# Fitting a minibinder to a PemK/MazF toxin

How does a small protein grip a surface where nonpolar patches lie among charged side chains? It has to cover the former while giving each nearby charge a partner or room to stay in water. That is the problem posed by this type II toxin-antitoxin system PemK/MazF family toxin from Azospirillum doebereinerae. All structures here come from a model, and the effects on binding are predicted from them, not measured.

The target: MKRGDLVTIAQKGDYECKPRPAIVIQSDFFDAMDSVTVCLLTGERTEIATIRPALEPDEMNSLRERSWVQVDKIATIRRERVGKIFGRVSDTDMKRITASVAVFLGIA

The 76-residue starting binder, which is the current lead until a variant outperforms it: MESIVEVSGVNPENEYIEFEIEYNGEKYHNFYFFEDPEEFEALGIEEGSRLKLTYTAEPEYQDVSLIVSKVEIVEQ

In silico complex, binder last:
């Protein structure tokens, strides 16, 4: 599992399981840790969409529709809750995501 | 709806299974959390097990959400 991978996360919903797509944002330097830090994805454009990078579907990322990276919804989960790596973003898109995360966290 | 799925992963600690399910001609990776630990243990599910799921499905962003009402092991 590497930075820029798109993953499906096992998450228990109110009534049943609800799979959630996310992108790995932690440095590959920490790949041996028992946890992984991700940003959630959404298909809905929201009032804060100007800070959420847009991703267009392509063969590499395997997204089914235009998506936004929720840089404001960062989560650290156990690695075992990652079900499937279904795609990967381009280096160009990952640079945009990195910049947005840095702005959100107040470090750029 | 009813579907036969093949279990592709089992998480015993959190009592859930993983499988692929087809919805509207597309394949989705999905999970089912057992609420009853005795049911989970009694079924003896492992990777490669084939299950009949009785469920309702709702399209979600990127995924499909399942509300499962019944799980049965399919014998050969």

## The rim and the central loop

What happens if I67T makes a strand residue smaller and more polar? The predicted effect is neutral, and the lead is unchanged. Binder Ile67 rests against target Glu16, while threonine finds no lasting partner, so this contact seems dispensable.

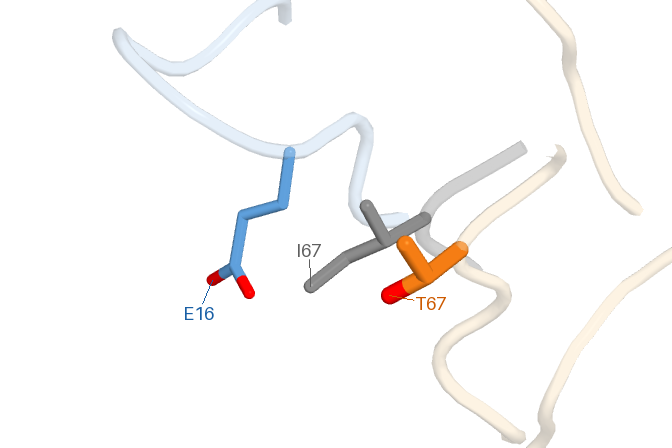
I67T beside target Glu16, with the old side chain in gray, the new in orange and target residues in blue. Throughout, dashed lines are the polar contacts of just the one model drawn; the discussion ignores those that don't recur across predictions.

Can a loop acid be shortened with E35D? The predicted effect is negative. Binder Glu35 only grazes target Tyr15, yet the variant cannot be placed reliably on the target. So faint a contact does not explain the loss.

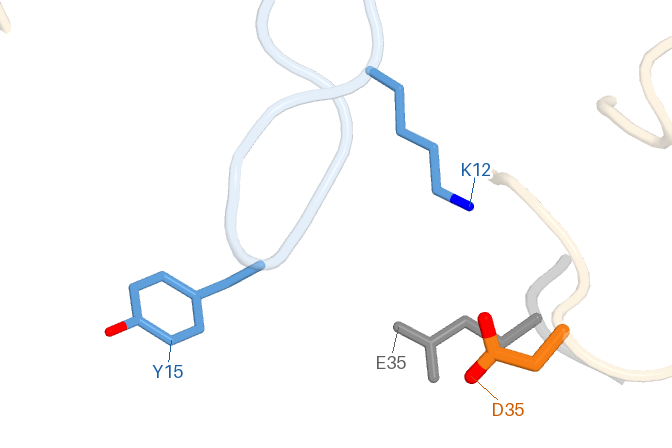
E35D, laid onto the earlier design's pose, near target Lys12 and Tyr15.

What does reversing a charge with E60R do? It makes no appreciable difference to the prediction and is not kept. Binder Glu60 just brushes target Lys18. Arginine forms a salt bridge with target Glu16 but also brings positive charge near that lysine, and the two may cancel.

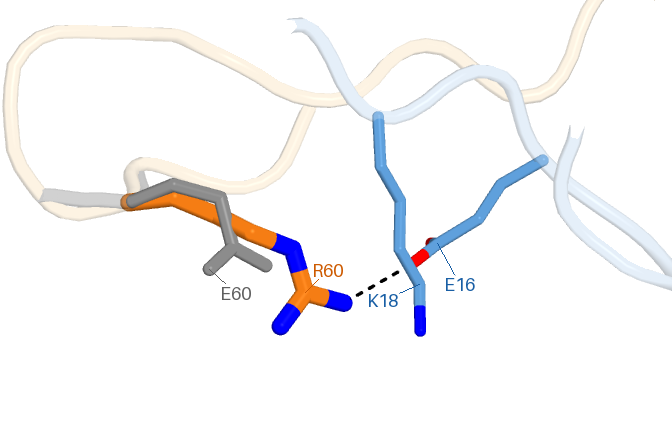
E60R with target Glu16 and Lys18.

Can an acid replace an amide through Q62E? Here the predicted effect is negative, with no dependable model of the complex. Binder Gln62 nestles against target Pro21, Leu63, Arg64 and Phe86, and hydrogen-bonds to the backbone of target Ser62 and Arg64. Glutamate has nearly the same shape, but its side chain cannot donate a hydrogen bond and its charge is probably costly to bury.

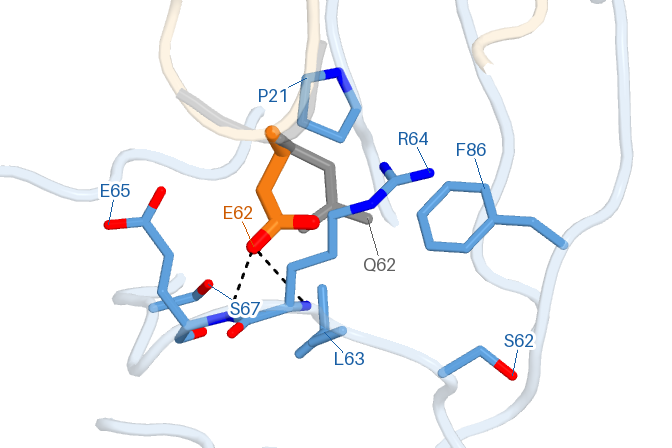
Q62E among target Pro21, Ser62, Leu63, Arg64 and Phe86.

How does the binder respond to E13L/N14T/I67V? The predicted effect is negative, and its placement becomes uncertain. In the lead, binder Glu13 sits near the like charge of target Glu80, binder Asn14 skims that same residue, and binder Ile67 meets target Glu16. Removing a repulsion might seem helpful, but the three mutations cannot be judged separately.

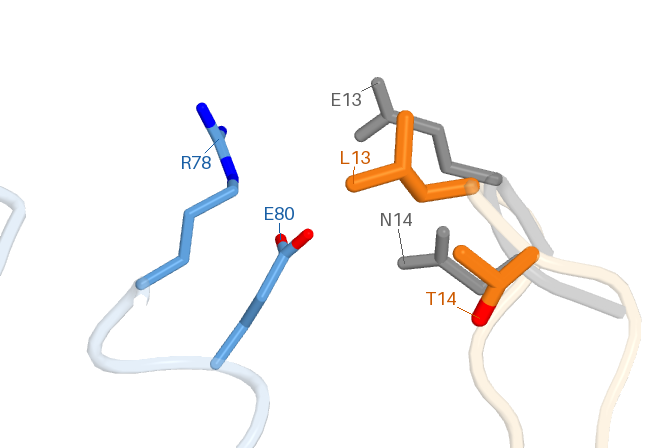
E13L and N14T, laid onto the earlier design's pose, near target Arg78 and Glu80.

## The strands facing the target

What comes of Y28G/H29T/S65K? The combination has a negative predicted effect and yields no trustworthy pose. Binder Tyr28 lies against target Arg64, binder His29 against target Gly83 and Lys84, and binder Ser65 just reaches target Cys17. Glycine removes a ring and tends to loosen strands, which is a plausible cause, though any of the three could contribute.

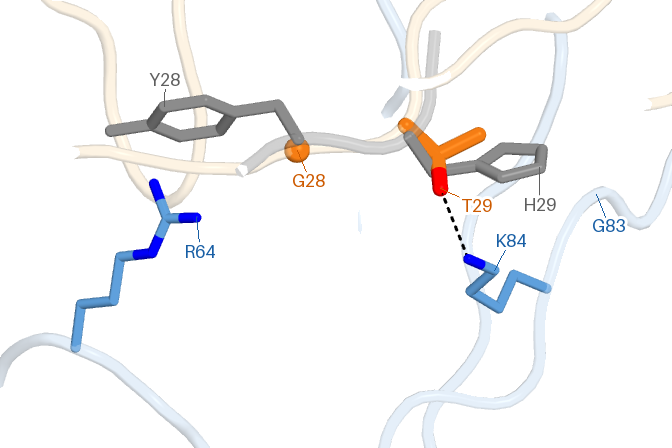
Y28G and H29T with target Arg64, Gly83 and Lys84.

Can a smaller nonpolar side chain stand in for a ring, as in F33V? The predicted effect is negative, and the modelled binder has no settled position. Binder Phe33 spreads over target Ala10, Gln11, Lys12 and Cys17. Valine suits a strand but is probably too short to cover this patch.

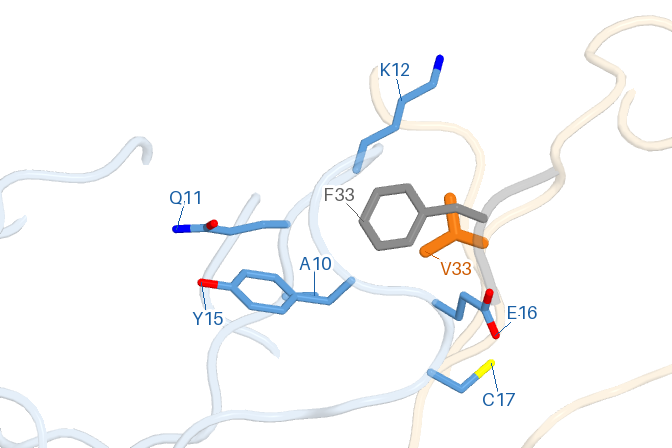
F33V beside target Ala10, Gln11, Lys12 and Cys17.

What about adding bulk with N30W? This trial comes out negative in the prediction, without a reliable complex. Binder Asn30 leans on target Pro19. Aromatic rings often stack well on proline, but there may be no room for tryptophan here.

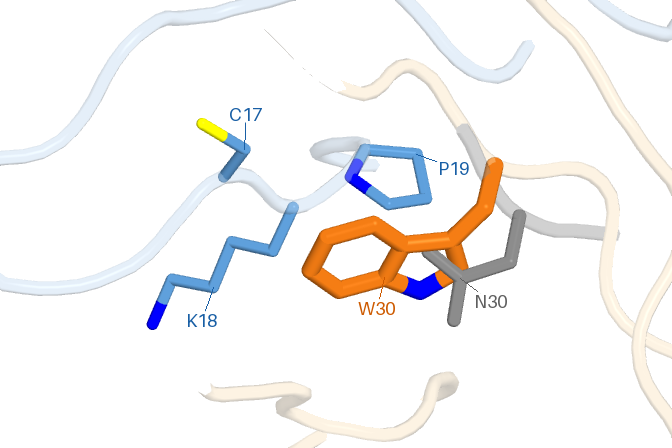
N30W near target Cys17, Lys18 and Pro19.

Does trimming a strand acid with E18D matter? Its predicted effect is negative, and the pose is left in doubt. Binder Glu18 hardly reaches target Gly83, so the contacts offer little explanation. Aspartate's lower preference for strands could play a part.

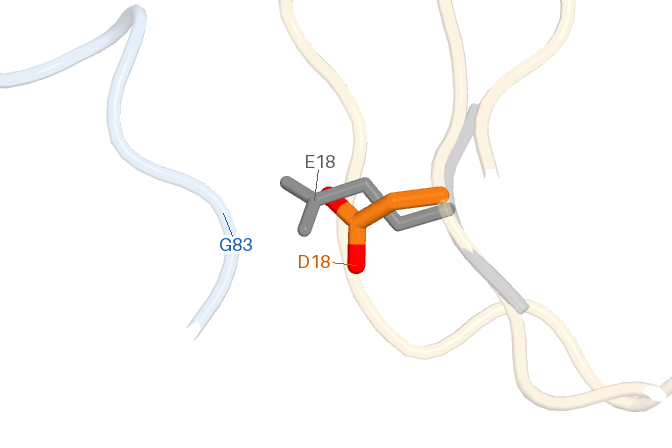
E18D beside target Gly83.

What if Y16L exchanges an aromatic side chain for an aliphatic one? The predicted effect is positive, and this variant becomes the current lead. Binder Tyr16 lay against target Ala10 and hydrogen-bonded to the backbone of target Glu80, whereas leucine only grazes Glu80.

Elsewhere, binder Asn11 now meets target Glu80 and binder Phe33 reaches target Arg81, while binder Tyr61 loses its hydrogen bond to target Ser67. The smaller residue may let its neighbours settle closer, so it pays to look beyond the mutated position.

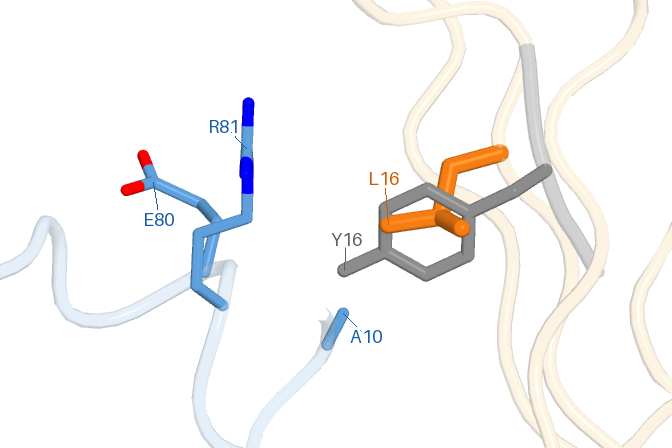
Y16L with target Ala10, Glu80 and Arg81.

## The loops and their neighbours

What follows when Y61F removes a hydroxyl? The predicted effect is positive, and the mutation joins Y16L in the current lead. At this stage binder Tyr61 hydrogen-bonds to the backbone of target Thr42. Phenylalanine gives up that bond and a contact with target Glu65, but stays seated against target Pro21, Leu41, Thr42, Gly43 and Ser67. The ring seems to do the work, and the hydroxyl may not have repaid the cost of leaving water.

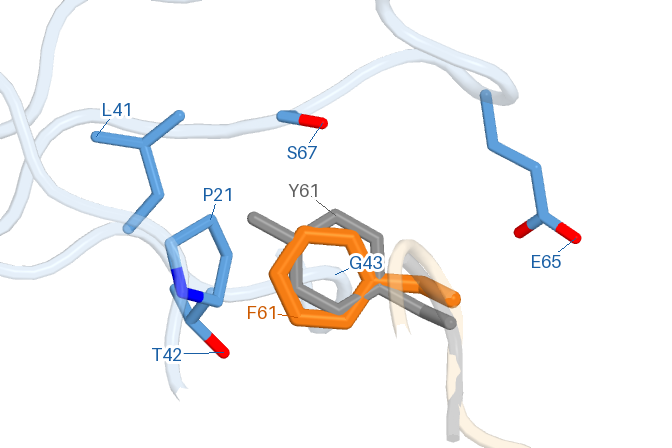
Y61F among target Pro21, Leu41, Thr42, Gly43, Glu65 and Ser67.

How does a new negative charge fare in N14D? It has a positive predicted effect and is carried forward. Binder Asn14, by now hydrogen-bonded to target Glu80, gives way to an aspartate that forms salt bridges with target Arg78 and Arg81. Binder Asn11 loses touch with Glu80, but pairing with the arginines appears to be worth more.

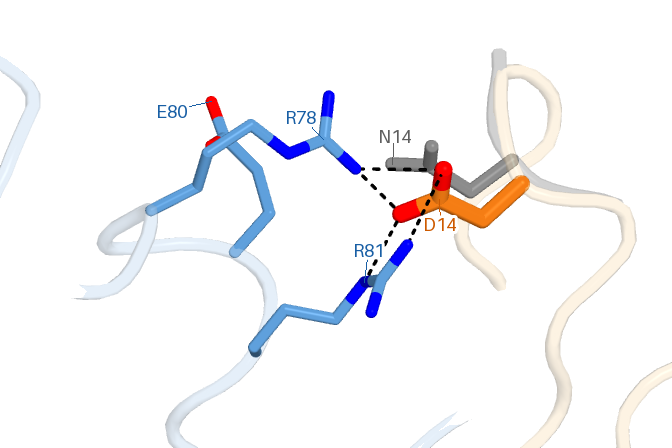
N14D with target Arg78, Glu80 and Arg81.

Does a positive charge from I67K change anything? The predicted effect is negligible, so isoleucine stays. Binder Ile67 has no persistent contact in the current lead, and lysine lies against target Glu16 without forming a salt bridge. As with threonine, touching that glutamate seems to matter little.

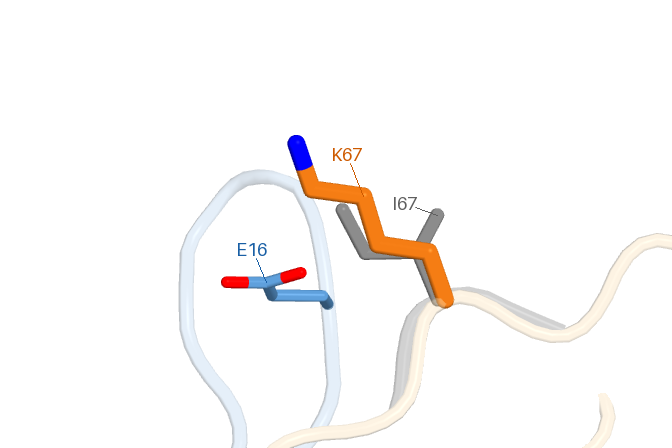
I67K beside target Glu16.

What does H29N do on its own? The prediction stays level, and the lead stands. Binder His29 contacts target Gly83 and Lys84. Asparagine keeps the Lys84 contact and hydrogen-bonds to its backbone, but leaves Gly83, while binder Asn30 slips off target Pro19. It looks like an even trade.

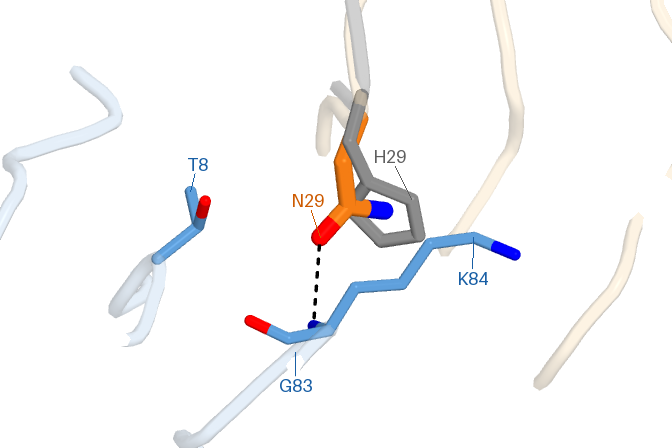
H29N near target Thr8, Gly83 and Lys84.

How does Q62E behave in the current lead? The predicted effect is strongly negative, and no reliable pose emerges. Binder Gln62 still has its packing and its hydrogen bonds to the backbone of target Ser62 and Arg64. A loss in both backgrounds suggests that this niche needs the neutral amide, even with positively charged target Arg64 alongside.

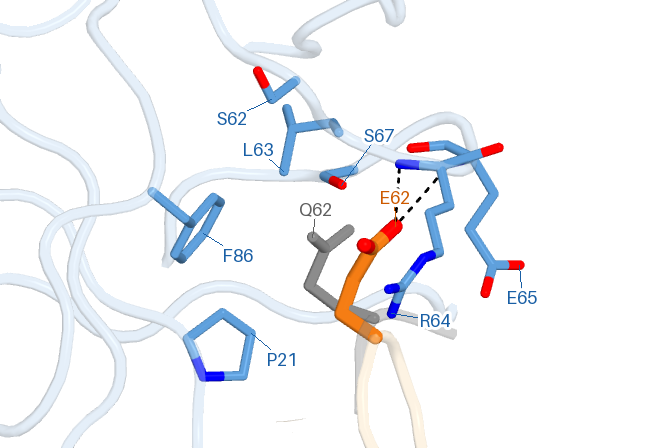
Q62E with target Pro21, Ser62, Leu63, Arg64 and Phe86.

What happens when E20D/H29N/E60R are made together? Their predicted effect is positive, and all three enter the current lead. Binder Glu20 had no steady partner, but aspartate forms a salt bridge with target Lys84. Binder Asn29 bonds to that lysine's backbone and touches target Thr8, while binder Arg60 pairs with target Glu16, still close to target Lys18. Binder Asn11 regains target Glu80, and binder Asn30 leaves target Pro19.

H29N and E60R were each neutral alone, which makes the Lys84 salt bridge a tempting explanation. E20D is never tested alone, however, so the credit belongs to the combination.

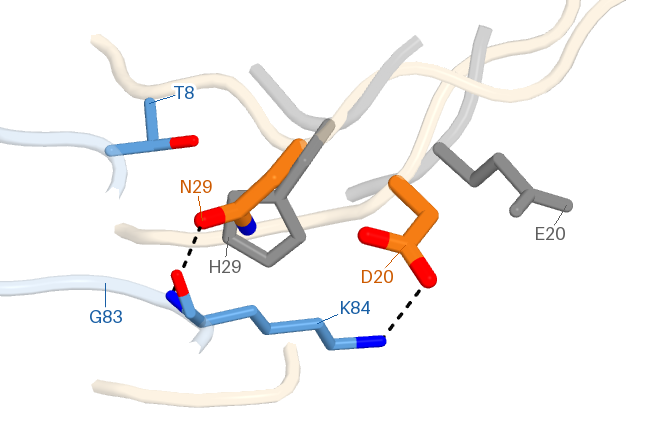
E20D and H29N near target Thr8, Gly83 and Lys84.

Can a strand leucine take on a charge through L66R? The predicted effect is sharply negative, and the variant has no credible placement. Binder Leu66 makes only glancing contact with target Glu16 and Cys17, too little to explain this. It may help hold the binder's own fold together, a job arginine would do poorly.

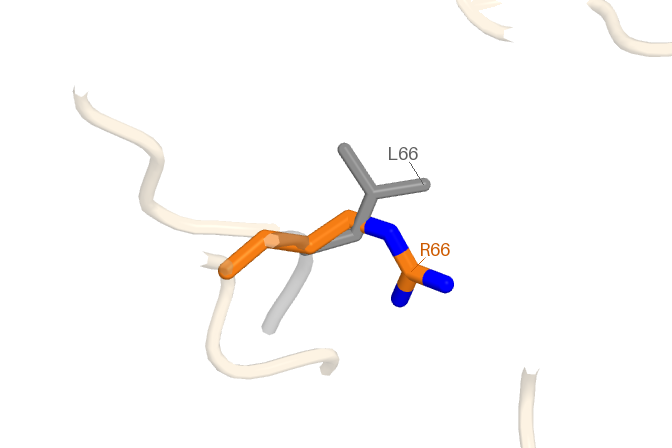
L66R, with no target residue close enough to be drawn.

## The whole interface

The best design carries N14D/Y16L/E20D/H29N/E60R/Y61F. It is predicted to bind far better than the starting design, and its interface is modelled with confidence.

Its sequence: MESIVEVSGVNPEDELIEFDIEYNGEKYNNFYFFEDPEEFEALGIEEGSRLKLTYTAEPRFQDVSLIVSKVEIVEQ

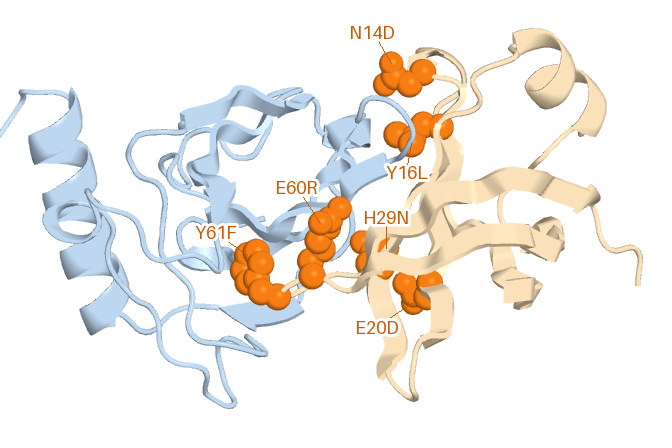
The final complex, with the target in pale blue, the binder in pale orange and the side chains that differ from the start as orange spheres.

So what does this target want? The predictions favor aromatic rings over its nonpolar patches: binder Phe33 across target Ala10, Lys12 and Cys17, and binder Phe61, with no hydroxyl, by target Pro21 and Leu41. Binder Phe31 covers target Thr8 to Ala10, Cys17, Pro19 and Gly83, though it is never varied. Leucine is preferred to tyrosine at binder position 16, and neutral glutamine at 62, where it bonds to the target's backbone.

Around these, the favored design sets acids against the target's basic residues: binder Asp14 with Arg81, binder Asp20 with Lys84 and binder Glu26 with Arg64. Only Asp14 shows a predicted benefit in isolation. Binder positions 29, 60 and 67 tolerate the single substitutions tried.

The predictions disfavor an acid at binder position 62, valine at 33, tryptophan at 30, arginine at 66 and aspartate at 18 or 35. Those last three positions hardly meet the target, so a faint contact is no assurance that a residue is free to change.